# Side-chain requirements for a nanobody against arsenate reductase

A protein surface built from helices and loops, with nonpolar side chains set among serines, amides and carboxylates, poses a problem of chemical matching. A binder must cover the hydrophobic groups while leaving their polar neighbours either solvated or hydrogen bonded. The site considered here is such a surface, on arsenate reductase from a Porticoccaceae bacterium, and the binder is a nanobody (VHH).

Target sequence: MDYIYGIKTCDKVKKAVSWLQNNGVEYQYVDLRSKTFDNSKVDDWLRQVGSEQLLNKKSRTWRNLDESITSNIQDSHILSLLVEYPTLIKRPILESSDKLIIDFDEEKYLTFYTKKR

Starting nanobody: QVQLVESGGGLVQAGGSLRLSCAASGRTSSISAMGWFRQAPGKERDIVAAIKVFIPETYYADSVKGRFTISRDNAKNTVYLQMNSLKPEDTAVYYCNARYIDARYGKRVDSWGQGTQVTVSS

Here is the predicted structure of the unmutated complex.
Amino acid sequence: MDYIYGIKTCDKVKKAVSWLQNNGVEYQYVDLRSKTFDNSKVDDWLRQVGSEQLLNKKSRTWRNLDESITSNIQDSHILSLLVEYPTLIKRPILESSDKLIIDFDEEKYLTFYTKKR
Amino acid sequence: QVQLVESGGGLVQAGGSLRLSCAASGRTSSISAMGWFRQAPGKERDIVAAIKVFIPETYYADSVKGRFTISRDNAKNTVYLQMNSLKPEDTAVYYCNARYIDARYGKRVDSWGQGTQVTVSS
């Protein structure tokens, strides 16, 4: 069972879901804003890929952050920041077994599922 | 694990001012909001003021708007409540609150101080 994490209104998330459907991949969608979303997942992702790969600095939420946070972003802030503001998480996130793919890229998805077989 | 210590309470005449301080220690970088609550004898604990950390925004209860000001210093470990034009109705134990994420479980947690007494005499 593969998982795709995102926010339903995000165009890249919609594209990723369509790609998985069109390619016959069995998946479960998980909404990052859901009250049932397990926030310990965010901590696991941070440990696996690091904050640079996970942090969405292009969001409006990032632009609204206090300058003391953005001018010296530290690992000690990151978990609380991402849990409080899920729009700061790069999305979609594709999780298959222990592998993660951050952001949607059609070639990356194709390559991954070709190797996975 | 965030610990909070309040100070600055005391006895003051109506119309007077007090400044409360709350020093946070421990895993303070995970704090997403801090605030002040108060509890008068026989009453429930009510929010007075709050300040968000990551996206600065303040909240004040209607009963204190224009009289109280919440602020945080640049070190971000201490929050203040400046209380002006105090009224007997402001008499209460004032508690500092911090909301943070417990890193071990990714859960939102509230920490509370021990409280500081504010007494406003008429």

All structures and outcomes are computational predictions of the interface and its quality, and none has been tested by experiment. Residues are numbered sequentially along each chain, without an antibody numbering scheme. Each design makes one substitution in the baseline, the best design up to that point, and is compared with it.

## I55T

Replacing Ile55 in the nanobody's CDR2 with threonine is predicted to be strongly deleterious. The isoleucine rests against target residues Asn64, Leu65 and Tyr85, whereas the threonine design yields no reliable bound structure. Threonine keeps the β-branch but is shorter and more polar, so it probably fills this space poorly. The starting nanobody remains the baseline.

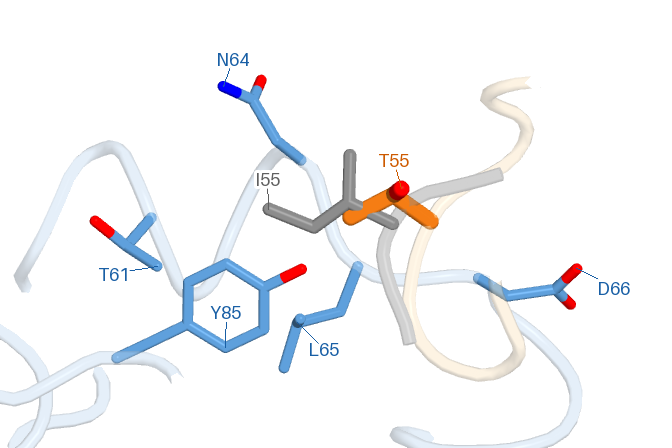
I55T beside target Asn64, Leu65 and Tyr85, with the old side chain in gray, the new one in orange and target residues in blue. Dashes in these pictures mark polar contacts in a single prediction; the discussion ignores those that don't recur across predictions.

## F54L

Predicted affinity falls sharply with F54L, also in CDR2. Phe54 makes a main-chain hydrogen bond with the backbone of target Asp66 and lies among target Ile69, Ser80, Leu81 and Tyr85. With leucine, the nanobody cannot be placed with any certainty. Hydrophobicity alone appears insufficient where a broad, flat ring is lost, and Phe54 stays.

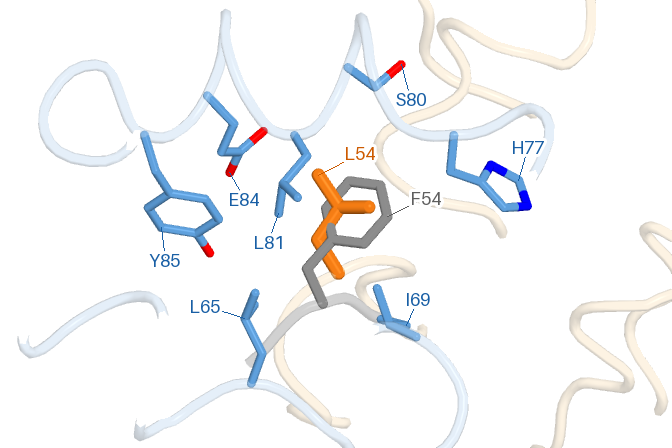
F54L among target Ile69, Ser80, Leu81 and Tyr85.

## S29R

In CDR1, S29R is predicted to be neutral. Ser29 hydrogen bonds to target Ser76 and lies against both that residue and His77. Arginine extends the contact to target Gln74 but gives up the hydrogen bond. The gain and loss may cancel, and the substitution is not carried forward.

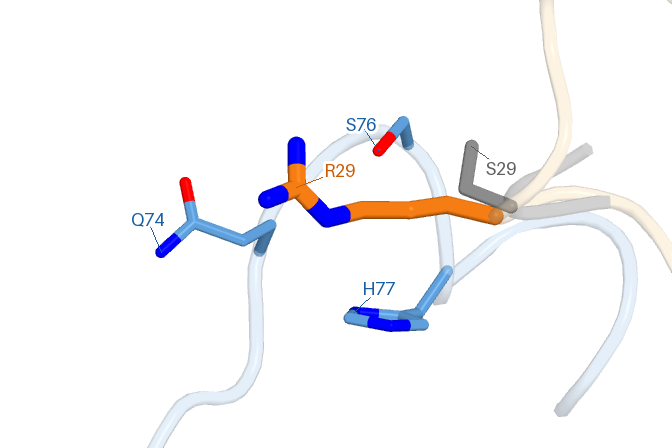
S29R with target Gln74, Ser76 and His77.

## S29N

With S29N, predicted affinity rises. Asparagine preserves the serine's hydrogen bond to target Ser76 and its packing against Ser76 and His77, while adding a hydrogen bond to target Gln74. A compact amide, able both to donate and to accept, seems well matched to this polar patch. This design becomes the baseline.

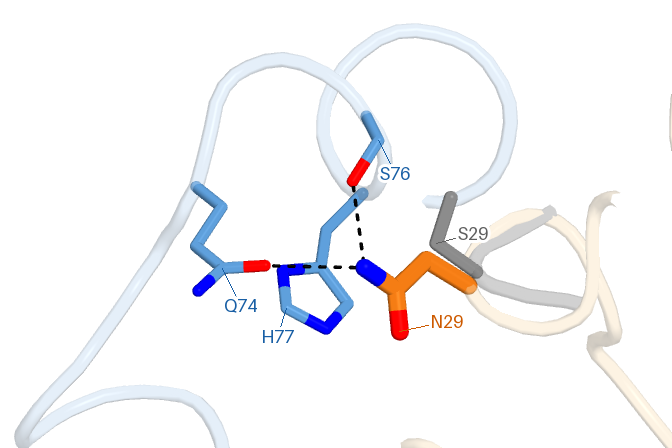
S29N with target Gln74, Ser76 and His77.

## R108K

Exchanging Arg108 of CDR3 for lysine leaves predicted affinity essentially unchanged. In the current baseline, the arginine hydrogen bonds to the backbone of target Val83. Lysine instead forms a salt bridge with target Glu84, as arginine does in the starting complex. Either cation can apparently find a partner here, and Arg108 is retained.

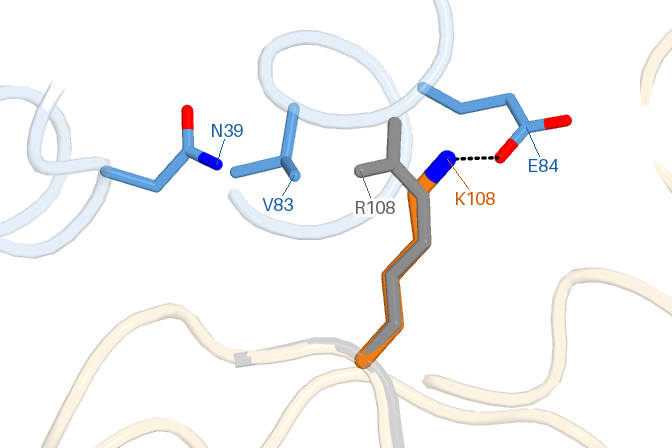
R108K near target Asn39, Val83 and Glu84.

## P56V

The CDR2 substitution P56V brings a large fall in predicted affinity. Pro56 lies against target Asp66, while the valine design has no dependable binding orientation from which to read contacts. Proline restricts backbone rotation and may hold the loop in a shape that presents its neighbours Phe54 and Ile55 to the target. The baseline keeps it.

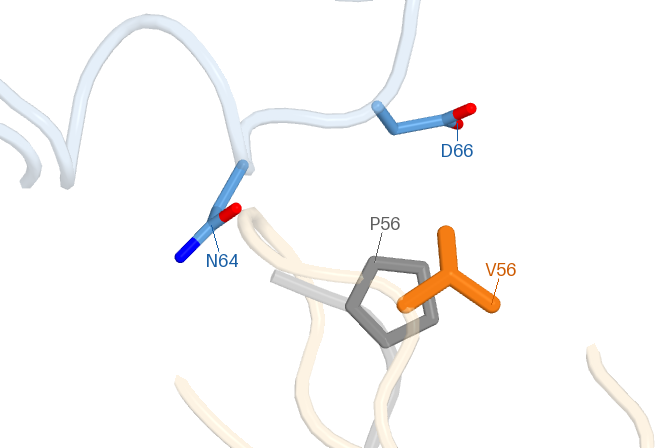
P56V beside target Asn64 and Asp66.

## F54M

Methionine in place of Phe54 is predicted to be highly deleterious. The baseline's backbone bond to target Asp66 and its packing against Ile69, Ser80, Leu81 and Tyr85 give way to a poorly defined complex. Like leucine, methionine is nonpolar but lacks a ring, which strengthens the inference that aromatic shape matters. The substitution is discarded.

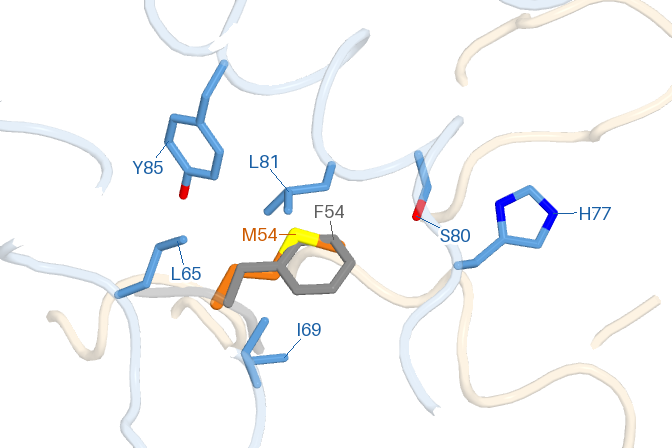
F54M among target Ile69, Ser80, Leu81 and Tyr85.

## I55W

Predicted affinity drops steeply when Ile55 becomes tryptophan. Isoleucine fits against target Asn64, Leu65 and Tyr85, but no credible complex emerges with the much larger indole. Together with the threonine result, this suggests a space that accepts only a narrow range of side chains. The baseline is unchanged.

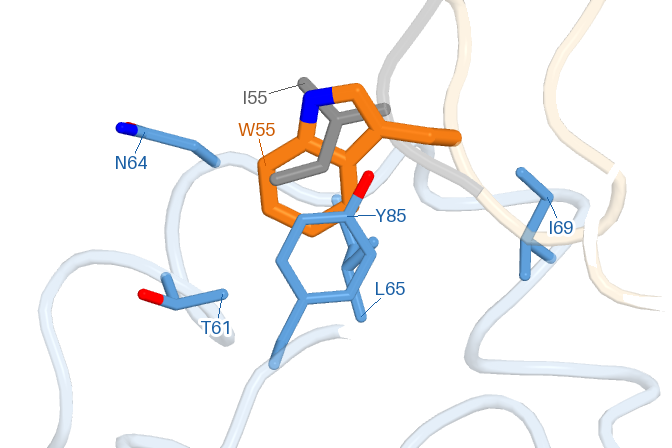
I55W with target Asn64, Leu65, Ile69 and Tyr85.

## S32L

The substitution S32L, in CDR1, is predicted to be beneficial. In the baseline, Ser32 touches target Glu84; leucine maintains that contact and also reaches target Ser80. These residues lie about one helical turn apart, and the larger side chain plausibly spans them, covering their methylene groups. Leu32 joins Asn29 in the new baseline.

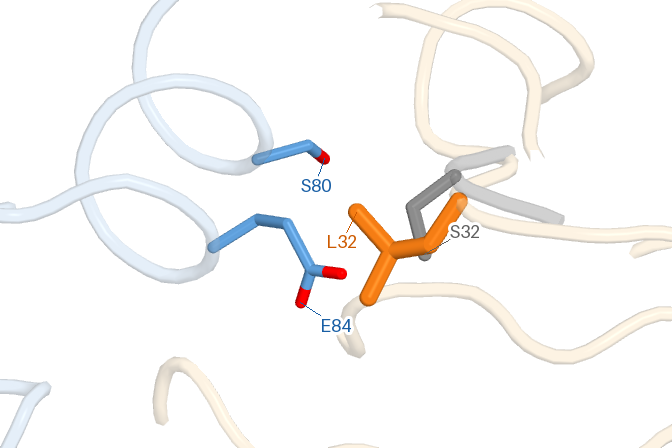
S32L beside target Ser80 and Glu84.

## N29S

When Asn29 reverts to serine, with Leu32 now present, predicted affinity falls. In this baseline the asparagine hydrogen bonds to target Gln74, Ser76 and His77. Serine still lies against Ser76 and His77 but bonds only to the Ser76 backbone. Elsewhere, binder Ser30 loses its backbone hydrogen bond to target Ser80, and binder Ile101 its contact with target Leu79. The amide may therefore help to seat its surroundings, and it is kept.

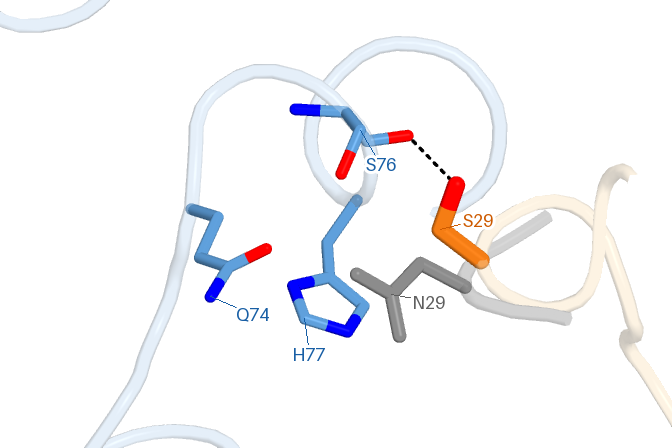
N29S with target Gln74, Ser76 and His77.

## V53N

In CDR2, V53N is predicted to be severely deleterious. Val53 only grazes target Asp66 and Ile69, yet the asparagine design cannot be positioned reliably on the target. Such slight contacts do not explain the result, although valine may support the conformation of the loop. Val53 remains in place.

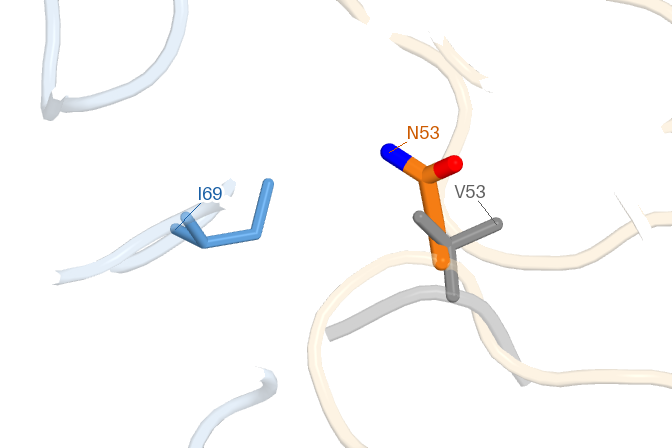
V53N near target Ile69.

## I55F

A large fall in predicted affinity follows I55F. The isoleucine's contacts with target Asn64, Leu65 and Tyr85 have no trustworthy counterpart in the new model, whose binding mode is uncertain. Since a smaller polar residue and both aromatic replacements fare badly, the position seems to require isoleucine's particular size and aliphatic shape. The baseline stands.

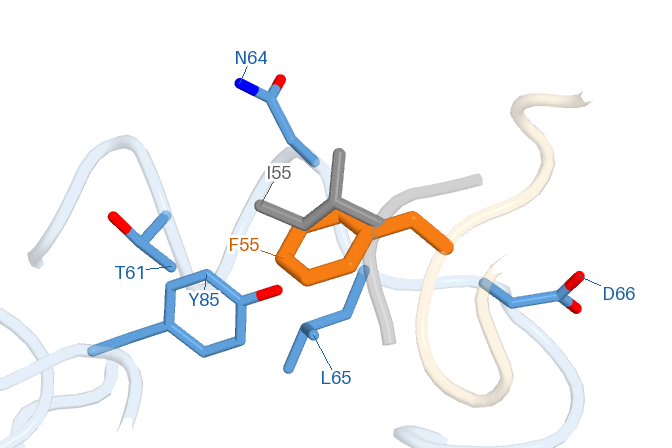
I55F beside target Asn64, Leu65 and Tyr85.

## P56N

Substituting asparagine for Pro56 greatly lowers predicted affinity. The new residue still touches target Asp66, as proline does, but binder Ile55 parts from target Asn64 and Tyr85, and binder Asn29 loses its hydrogen bond to target Gln74. These indirect losses, like the valine result, suggest that proline's main contribution is to loop geometry. Pro56 is again retained.

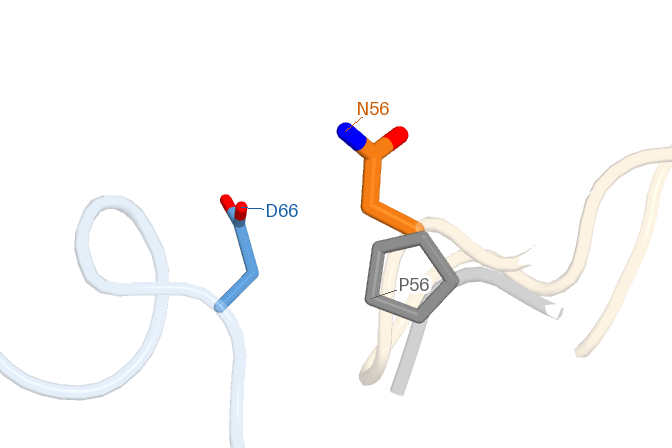
P56N beside target Asp66.

## G106I

Predicted affinity rises with G106I in CDR3. Glycine, having no side chain, makes only glancing contact with target Asn39 and Val83. Isoleucine settles against target Asn39, Ser40, Asp43 and Leu79, bridging separate helical segments. Binder Ile101 no longer touches Leu79, but the newly covered surface appears to outweigh that loss. The baseline now carries S29N+S32L+G106I.

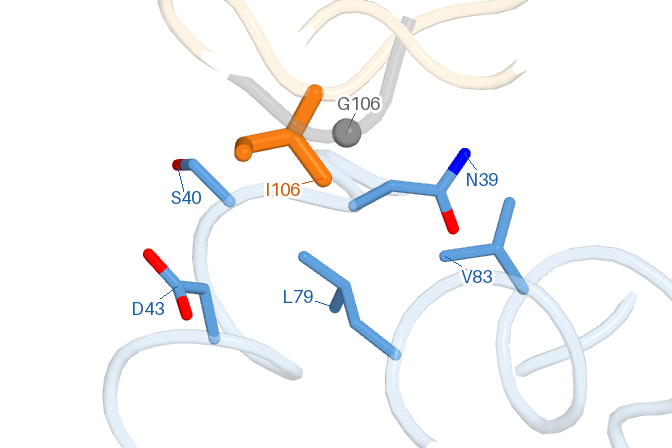
G106I among target Asn39, Ser40, Asp43, Leu79 and Val83.

## I101S

The CDR3 substitution I101S is predicted to be strongly deleterious. Ile101 covers target Ser80 and Val83, whereas serine makes no persistent contact. In CDR1, Asn29 loses its hydrogen bond to target Gln74, Ser30 its backbone bond to target Ser80, and Leu32 its packing against that serine. A new contact between binder Tyr105 and target Leu79 does not compensate. Ile101, which is kept, probably helps to position the wider interface.

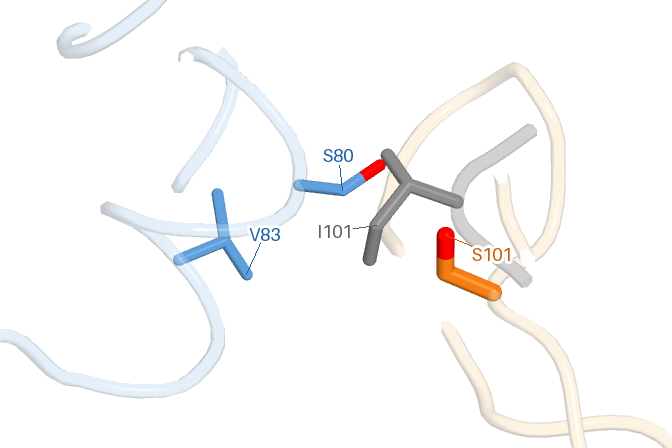
I101S with target Ser80 and Val83.

## K52Y

With tyrosine replacing Lys52 in CDR2, predicted affinity falls a long way. Lysine only brushes target Tyr85, and tyrosine finds no stable partner on the target. Binder Asn29 and Ser30 lose their hydrogen bonds to target Gln74 and Ser80, respectively, and binder Ile55 separates from target Asn64. The bulky ring may disturb the arrangement of the loops, and the substitution is not adopted.

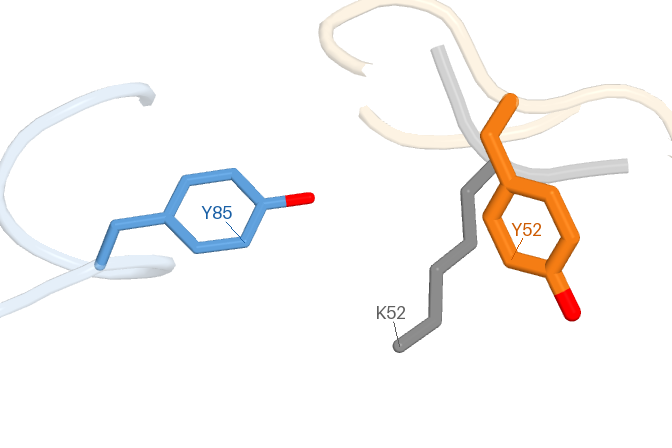
K52Y near target Tyr85.

## S29N+S32L+G106I

The best design overall is S29N+S32L+G106I. Its predicted affinity is far above that of the starting nanobody, and its interface is modelled with confidence.

Final sequence: QVQLVESGGGLVQAGGSLRLSCAASGRTNSILAMGWFRQAPGKERDIVAAIKVFIPETYYADSVKGRFTISRDNAKNTVYLQMNSLKPEDTAVYYCNARYIDARYIKRVDSWGQGTQVTVSS

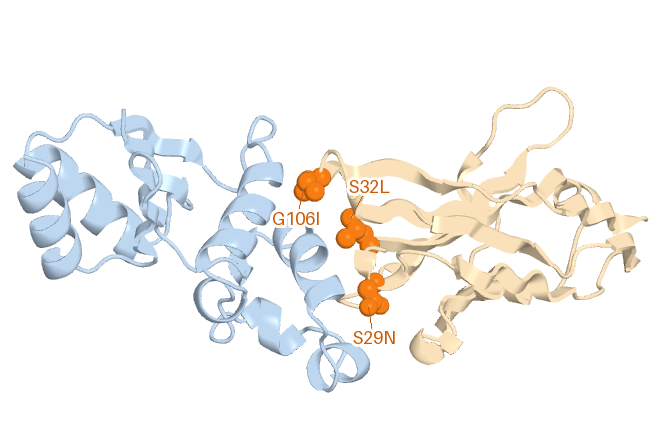
The whole final complex, with the target in pale blue, the binder in pale orange and the side chains of S29N+S32L+G106I as orange spheres.

## What the target asks of a binder

The predictions favor a closely fitted hydrophobic centre in CDR2. Phe54 supplies an aromatic ring among target Ile69, His77, Ser80, Leu81 and Tyr85, and its backbone bonds to Asp66. Ile55 adds a branched aliphatic group against target Asn64, Leu65 and Tyr85, while Pro56 probably fixes the loop. Every replacement tried at these positions is predicted to be very costly, even those that preserve hydrophobicity.

Around this centre, the models favor aliphatic side chains against the target's helices: Ile101 on Ser80 and Val83, Leu32 on Ser80 and Glu84, and Ile106 on Asn39, Ser40, Asp43 and Leu79. The polar patch formed by target Gln74, Ser76 and His77 is best served, among the residues tried, by the amide of Asn29. Near target Glu84, binder position 108 accepts arginine or lysine about equally. The final model also has hydrogen bonds from binder Ser30 to target Ser80 and from framework Asn74 to target Asp66 and Ser68, though neither binder position is tested by substitution.

The predictions argue against replacing Ile101 with a small polar residue, and against asparagine at binder position 53 or tyrosine at 52, where even residues that scarcely meet the target appear to matter. They favor leaving CDR2 intact and extending the interface from small residues in CDR1 and CDR3, using an amide where hydrogen-bond partners cluster and branched aliphatic groups where helical surface lies uncovered.